# Tuning a minibinder against a Bacteroides fragilis HTH domain-containing protein

The target is an HTH domain-containing protein from Bacteroides fragilis, possibly a single domain of it: MKTLDRIRKIVQLHKLIQTERTGSSKKLSFSLNLSQRTVQLYLDELRDMGAEVLYDQIRCTYYYKNRFDIEFHLSIVVEEKNK

The starting design is a 69-residue minibinder: SELRYLLAAAEIAEMLISGEMSLREFRRSTRRILRAASGSPRTMRLIREVAEEAIEEREEPLAAAGLPQ

Predicted complex (target, then binder):
């Protein structure tokens, strides 16, 4: 498995959470072609970045409780280190 | 966290592959991300892998061309 492919799946997961269209971790596992354990590991990686990822049992979706955006984080990372 | 650097690398990789970013600008942006990640040799290695894989994917034969996404 290529490194870029792994990161693509993390980005896909992020977008599904952002749009609140994930389903359960089992459904995510099927949709992303990942083990449920790997799905949980990726959720934890997003949390390590400061995302507050919660699960809504009624809507059957993960969602961000805080404002969290990869595009926003890219801008911060590049500017902080290069200035 | 090291994931944010990898996400940054992947984002510009997608821009390179889609044609939104030139190879010249891609290499410049990759260097900036590598400098930001200089505290982690493992993270720097992964960023380089992503960049190399992105360049390879962009240069694949045109038989896969025609996906304007």
């Amino acid at each position: 498995m290529k490194t870029l492919d792994r990161i693509r799946k993390i980005v896909q997961l992020h977008k599904l959470i952002q749009t609140e269209r994930t389903g359960s971790s089992k459904k995510l596992s099927f949709s992303l072609n990942l083990s449920q354990r790997t799905v949980q590991l990726y959720l934890d990686e997003l949390r390590d970045m400061g995302a507050e990822v919660l699960y809504d049992q009624i809507r059957c979706t993960y969602y961000y409780k805080n404002r969290f955006d990869i595009e926003f984080h890219l801008s911060i990372v590049v500017e902080e280190k290069n200035k | 966290s090291e994931l944010r650097y990898l996400l940054a690398a992947a984002e510009i990789a997608e821009m390179l592959i889609s044609g939104e970013m030139s190879l010249r600008e891609f290499r410049r942006s990759t260097r900036r991300i590598l400098r930001a990640a200089s505290g982690s040799p493992r993270t720097m290695r992964l960023i380089r892998e992503v960049a190399e894989e992105a360049i390879e994917e962009r240069e694949e034969p045109l038989a896969a061309a025609g996906l304007p996404q």

The site is mostly helical. Binder helix 1 lays Leu3, Leu6, Leu7 and Ala10 across a hydrophobic patch that includes target Ile7, Ile10, Met49 and Ile70. Helix 3 meets the target's N-terminal Lys2, Thr3 and Leu4, and each of these two helices offers a glutamate to target Arg8.

All structures and effects here come from a prediction model, and no binding was measured. Each candidate adds one mutation to the current lead, the best design up to that point.

1. E11G, in helix 1, has a positive predicted effect and gives a new lead. Glu11 has no lasting partner on the target, while glycine just grazes target Phe72. The gain may come from removing an unpaired negative charge near a hydrophobic surface.

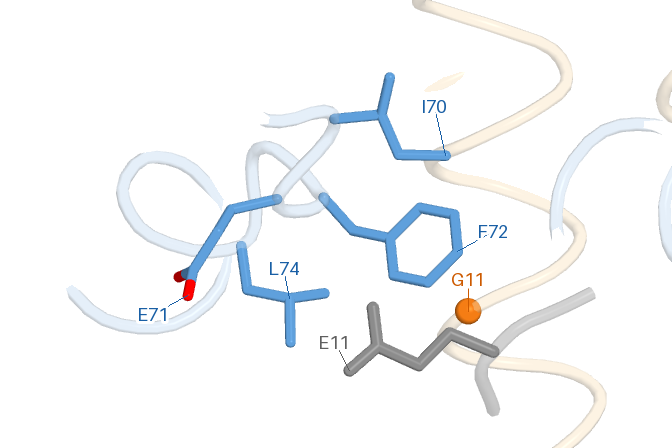
E11G beside target Ile70, Glu71, Phe72 and Leu74, with the old side chain in gray, the new one in orange and target residues in blue. Dashes in these pictures mark polar contacts in a single prediction; the text counts only contacts that most of the models share.

2. G11I, at the same position, greatly reduces predicted binding. Isoleucine finds no stable contact, and binder Leu6 loses its hold on target Ile7. A rigid, beta-branched side chain may disturb how the helix sits, so Gly11 stays.

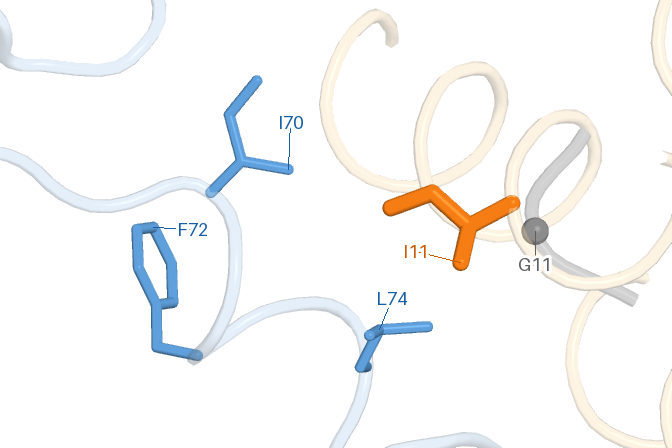
G11I with target Ile70, Phe72 and Leu74.

3. A8L, in helix 1, is computed to be unfavorable and is dropped. Alanine only brushes target Phe72 and His73, whereas leucine rests against Phe72 and Ile76. These contacts do not explain the loss, but they show that extra hydrophobic contact need not improve a design.

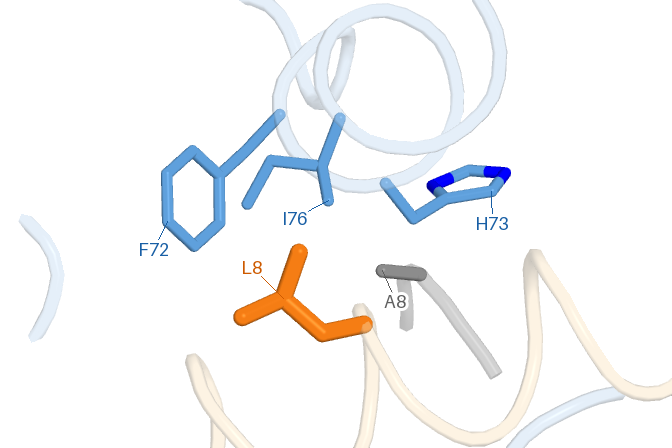
A8L near target Phe72, His73 and Ile76.

4. With A13M in helix 1, the candidate is far inferior by the score. Both side chains meet target Leu4, but the binder shifts. Its Glu2 gains a backbone hydrogen bond to target Met49, its Leu3 changes partners, and its Leu7 leaves target Met49 and Ile70. Methionine probably needs more room than this spot offers, and alanine is kept.

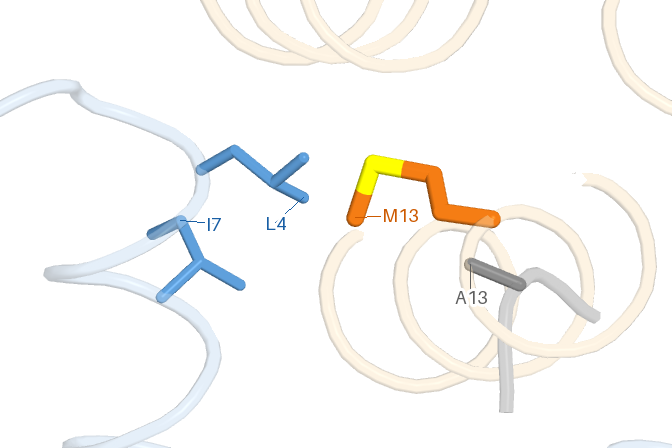
A13M next to target Leu4 and Ile7.

5. The predicted effect of E14V, also in helix 1, is strongly negative. Glu14 forms a salt bridge with target Arg8, and with valine there the model cannot place the binder reliably. That suggests the charge pair helps anchor the complex. The lead retains its glutamate.

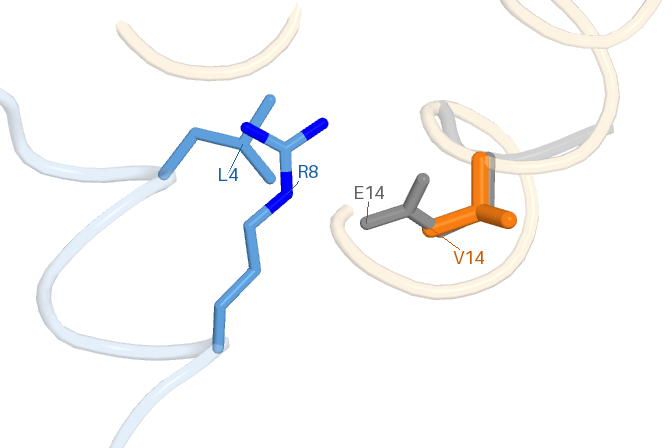
E14V laid onto the current lead's pose, with target Leu4 and Arg8.

6. L7T, in helix 1, reduces predicted binding and is set aside. Leucine nestles against target Met49, Ile70 and Phe72, while threonine makes only glancing contacts, and binder Leu3 also loses target Glu45. The shorter, more polar side chain likely leaves the hydrophobic patch underfilled.

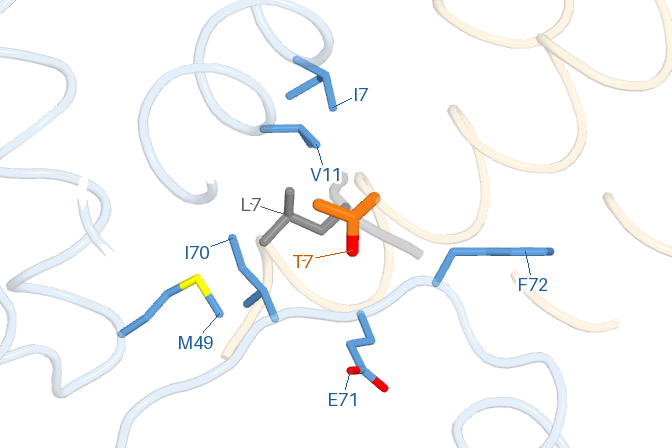
L7T among target Ile7, Val11, Met49, Ile70, Glu71 and Phe72.

7. E57D, in helix 3, is inferior by the score, so Glu57 remains. The salt bridge moves from target Arg8 to Lys2, and binder Glu53 no longer lies against target Leu4. Aspartate has the same charge but is one methylene shorter, so reach appears to matter here.

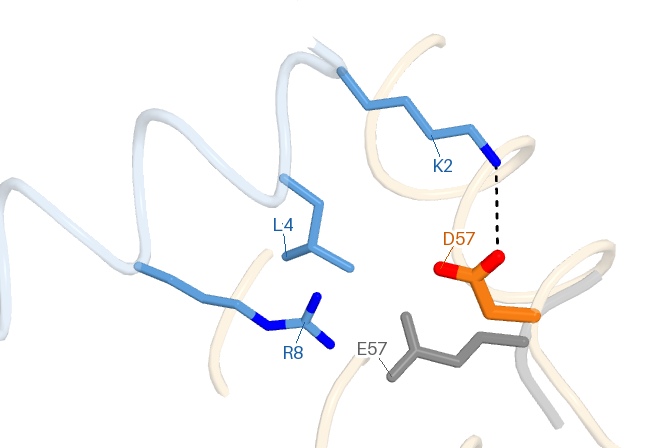
E57D with target Lys2, Leu4 and Arg8.

8. A8R, in helix 1, improves predicted binding and joins E11G in the current lead. The light contacts of alanine with target Phe72 and His73 disappear, and arginine has no consistent partner. Binder Arg4, however, gains a hydrogen bond to the backbone of target Met49. The benefit may therefore be indirect, and given the leucine result, this peripheral position may suit a polar residue better than a large hydrophobic one.

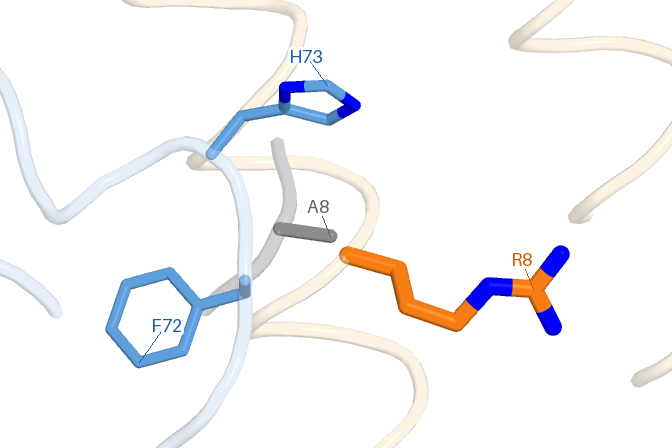
A8R beside target Phe72 and His73.

9. E25L, in helix 2, leaves predicted binding essentially unchanged and is not carried forward. Neither residue engages the target, which is consistent with such a large chemical change having little effect.

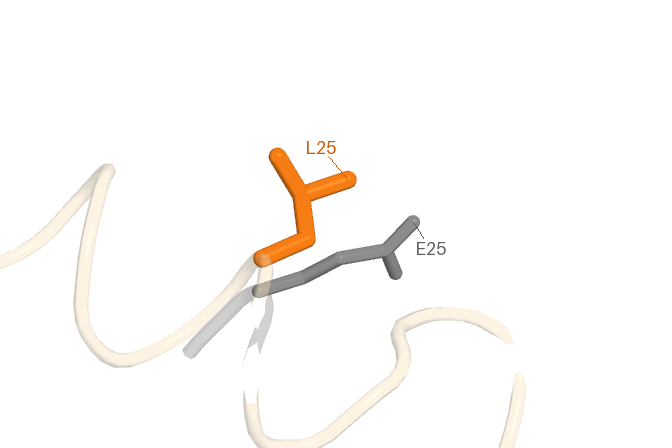
E25L, with no target residue near enough to draw.

10. Y5F, in helix 1, is computed to be about neutral, and tyrosine stays. Although Tyr5 contacts target Val77 in the starting design, it has no regular partner in the current lead, and neither does phenylalanine. The hydroxyl group seems dispensable.

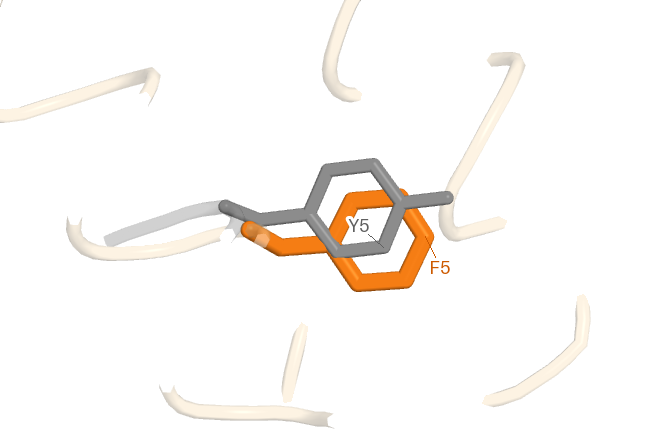
Y5F, with no target residue within drawing range.

11. For E53W, in helix 3, predicted binding is sharply reduced, and the mutation is discarded. Glu53 sits against target Lys2, Thr3 and Leu4 and hydrogen-bonds to the backbone of the last two. With tryptophan, the model finds no dependable arrangement. A carboxylate suits the exposed backbone NH groups at the start of a helix, a capping role that a bulky indole presumably cannot fill.

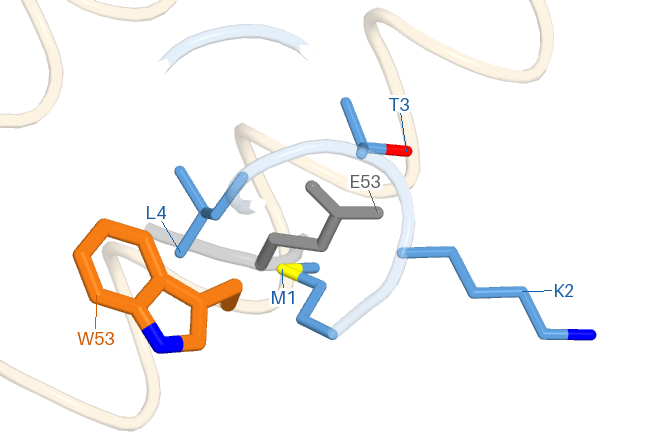
E53W at target Met1, Lys2, Thr3 and Leu4.

12. R32E reverses a charge in helix 2 and is roughly level with the current lead by the score. Neither side chain keeps contact with the target, so charge here seems to matter little. The lead stands.

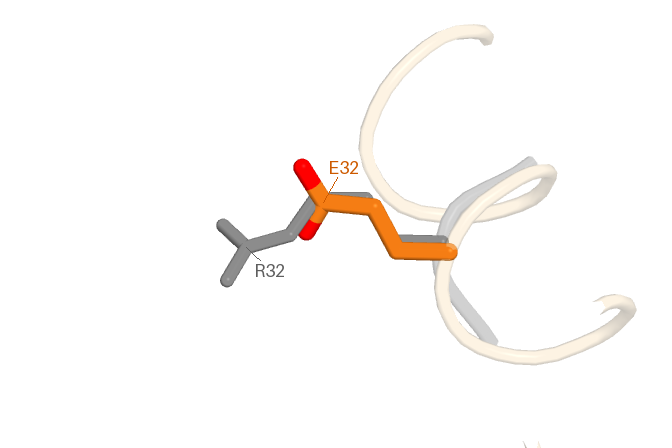
R32E, with no target residue close enough to show.

13. G11R, back in helix 1, has about no predicted effect, so glycine is kept. Gly11 now skims target His73, whereas arginine leans on target Phe72. Size alone is thus unlikely to explain this position. A flexible arginine may adapt where a branched isoleucine cannot, and it lacks the negative charge of the original glutamate.

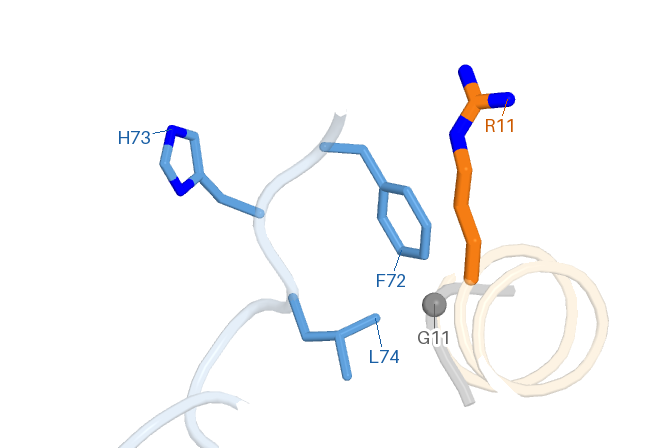
G11R near target Phe72, His73 and Leu74.

14. Predicted binding is nearly unchanged by A54G in helix 3, and the mutation is not adopted. Both residues only graze target Leu4. Binder Glu14 gains contact with target Phe72, while binder Glu57 comes close to the like-charged target Asp5, two changes that may offset each other.

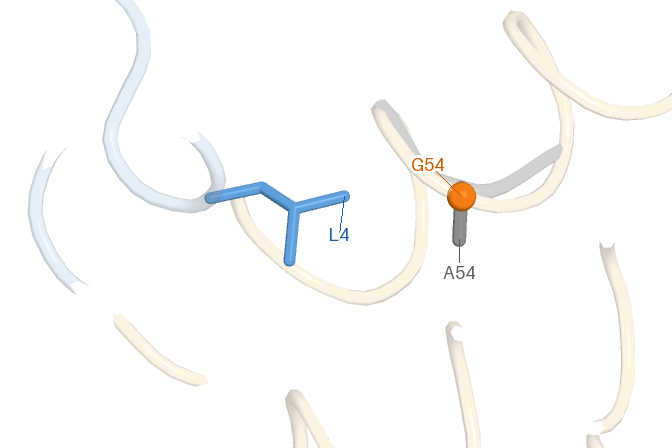
A54G beside target Leu4.

15. L3N, near the start of helix 1, is computed to be highly unfavorable. Leucine spans target Ile10, Glu45 and Met49, but asparagine keeps only Met49. Binder Arg4 also stops resting against target Met49, and binder Leu7 loses target Phe72. A polar amide here probably loosens the neighboring hydrophobic contacts, and Leu3 stays.

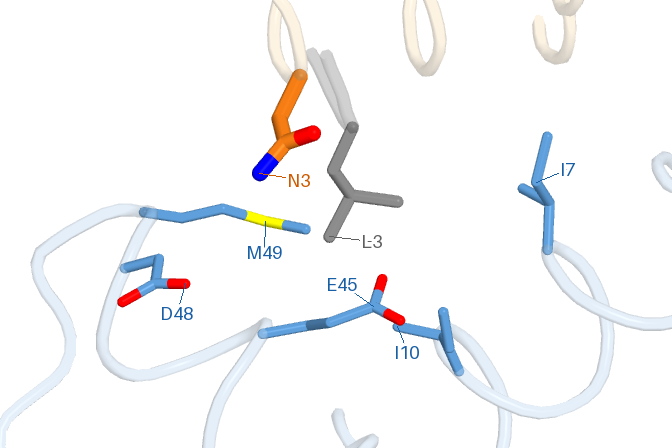
L3N among target Ile7, Ile10, Glu45, Asp48 and Met49.

16. L46V, in helix 3, has a large negative predicted effect and is dropped. Leucine lightly meets target Thr3 and Arg6, and valine only Thr3. Yet the binder moves, separating its Leu3, Leu6 and Leu7 from target Ile10, Ile7 and Phe72, respectively. Leu46 may support the binder's own helical arrangement, which a shorter, beta-branched residue could unsettle.

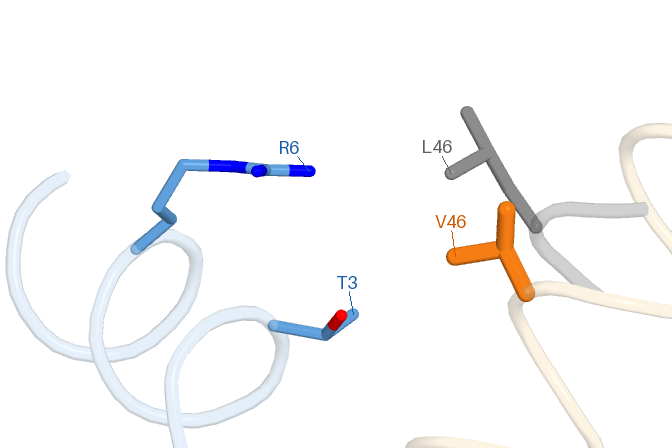
L46V with target Thr3 and Arg6.

The best design is candidate 8, which carries E11G and A8R. It is far superior to the start by the score, and its interface is predicted with confidence.

Final sequence: SELRYLLRAAGIAEMLISGEMSLREFRRSTRRILRAASGSPRTMRLIREVAEEAIEEREEPLAAAGLPQ

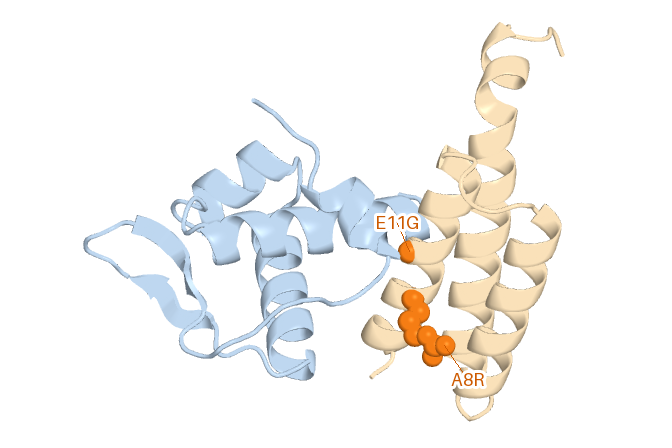
The final complex, with the target in pale blue, the binder in pale orange and the changes E11G and A8R as orange spheres.

Against this target, the predictions favor a hydrophobic face on helix 1, with leucines at binder positions 3 and 7 covering target Ile10, Met49, Ile70 and Phe72, and binder Leu6 and Ala10 meeting target Ile7. They also favor glutamates at positions 14 and 57 to pair with target Arg8, and at 53 to hydrogen-bond with the backbone of target Thr3 and Leu4. Binder Arg4, Met15, Glu49 and Val50 complete the modelled interface, though no candidate varies them.

Around this core, the predictions prefer a small alanine at 13, leucine at 46, arginine at 8, and glycine or arginine at 11, while the changes tried at 5, 25, 32 and 54 matter little. They disfavor short polar replacements for the interface leucines, removing or shortening the key glutamates, added hydrophobic bulk at 8 or 13, and beta-branched residues at 11 or 46.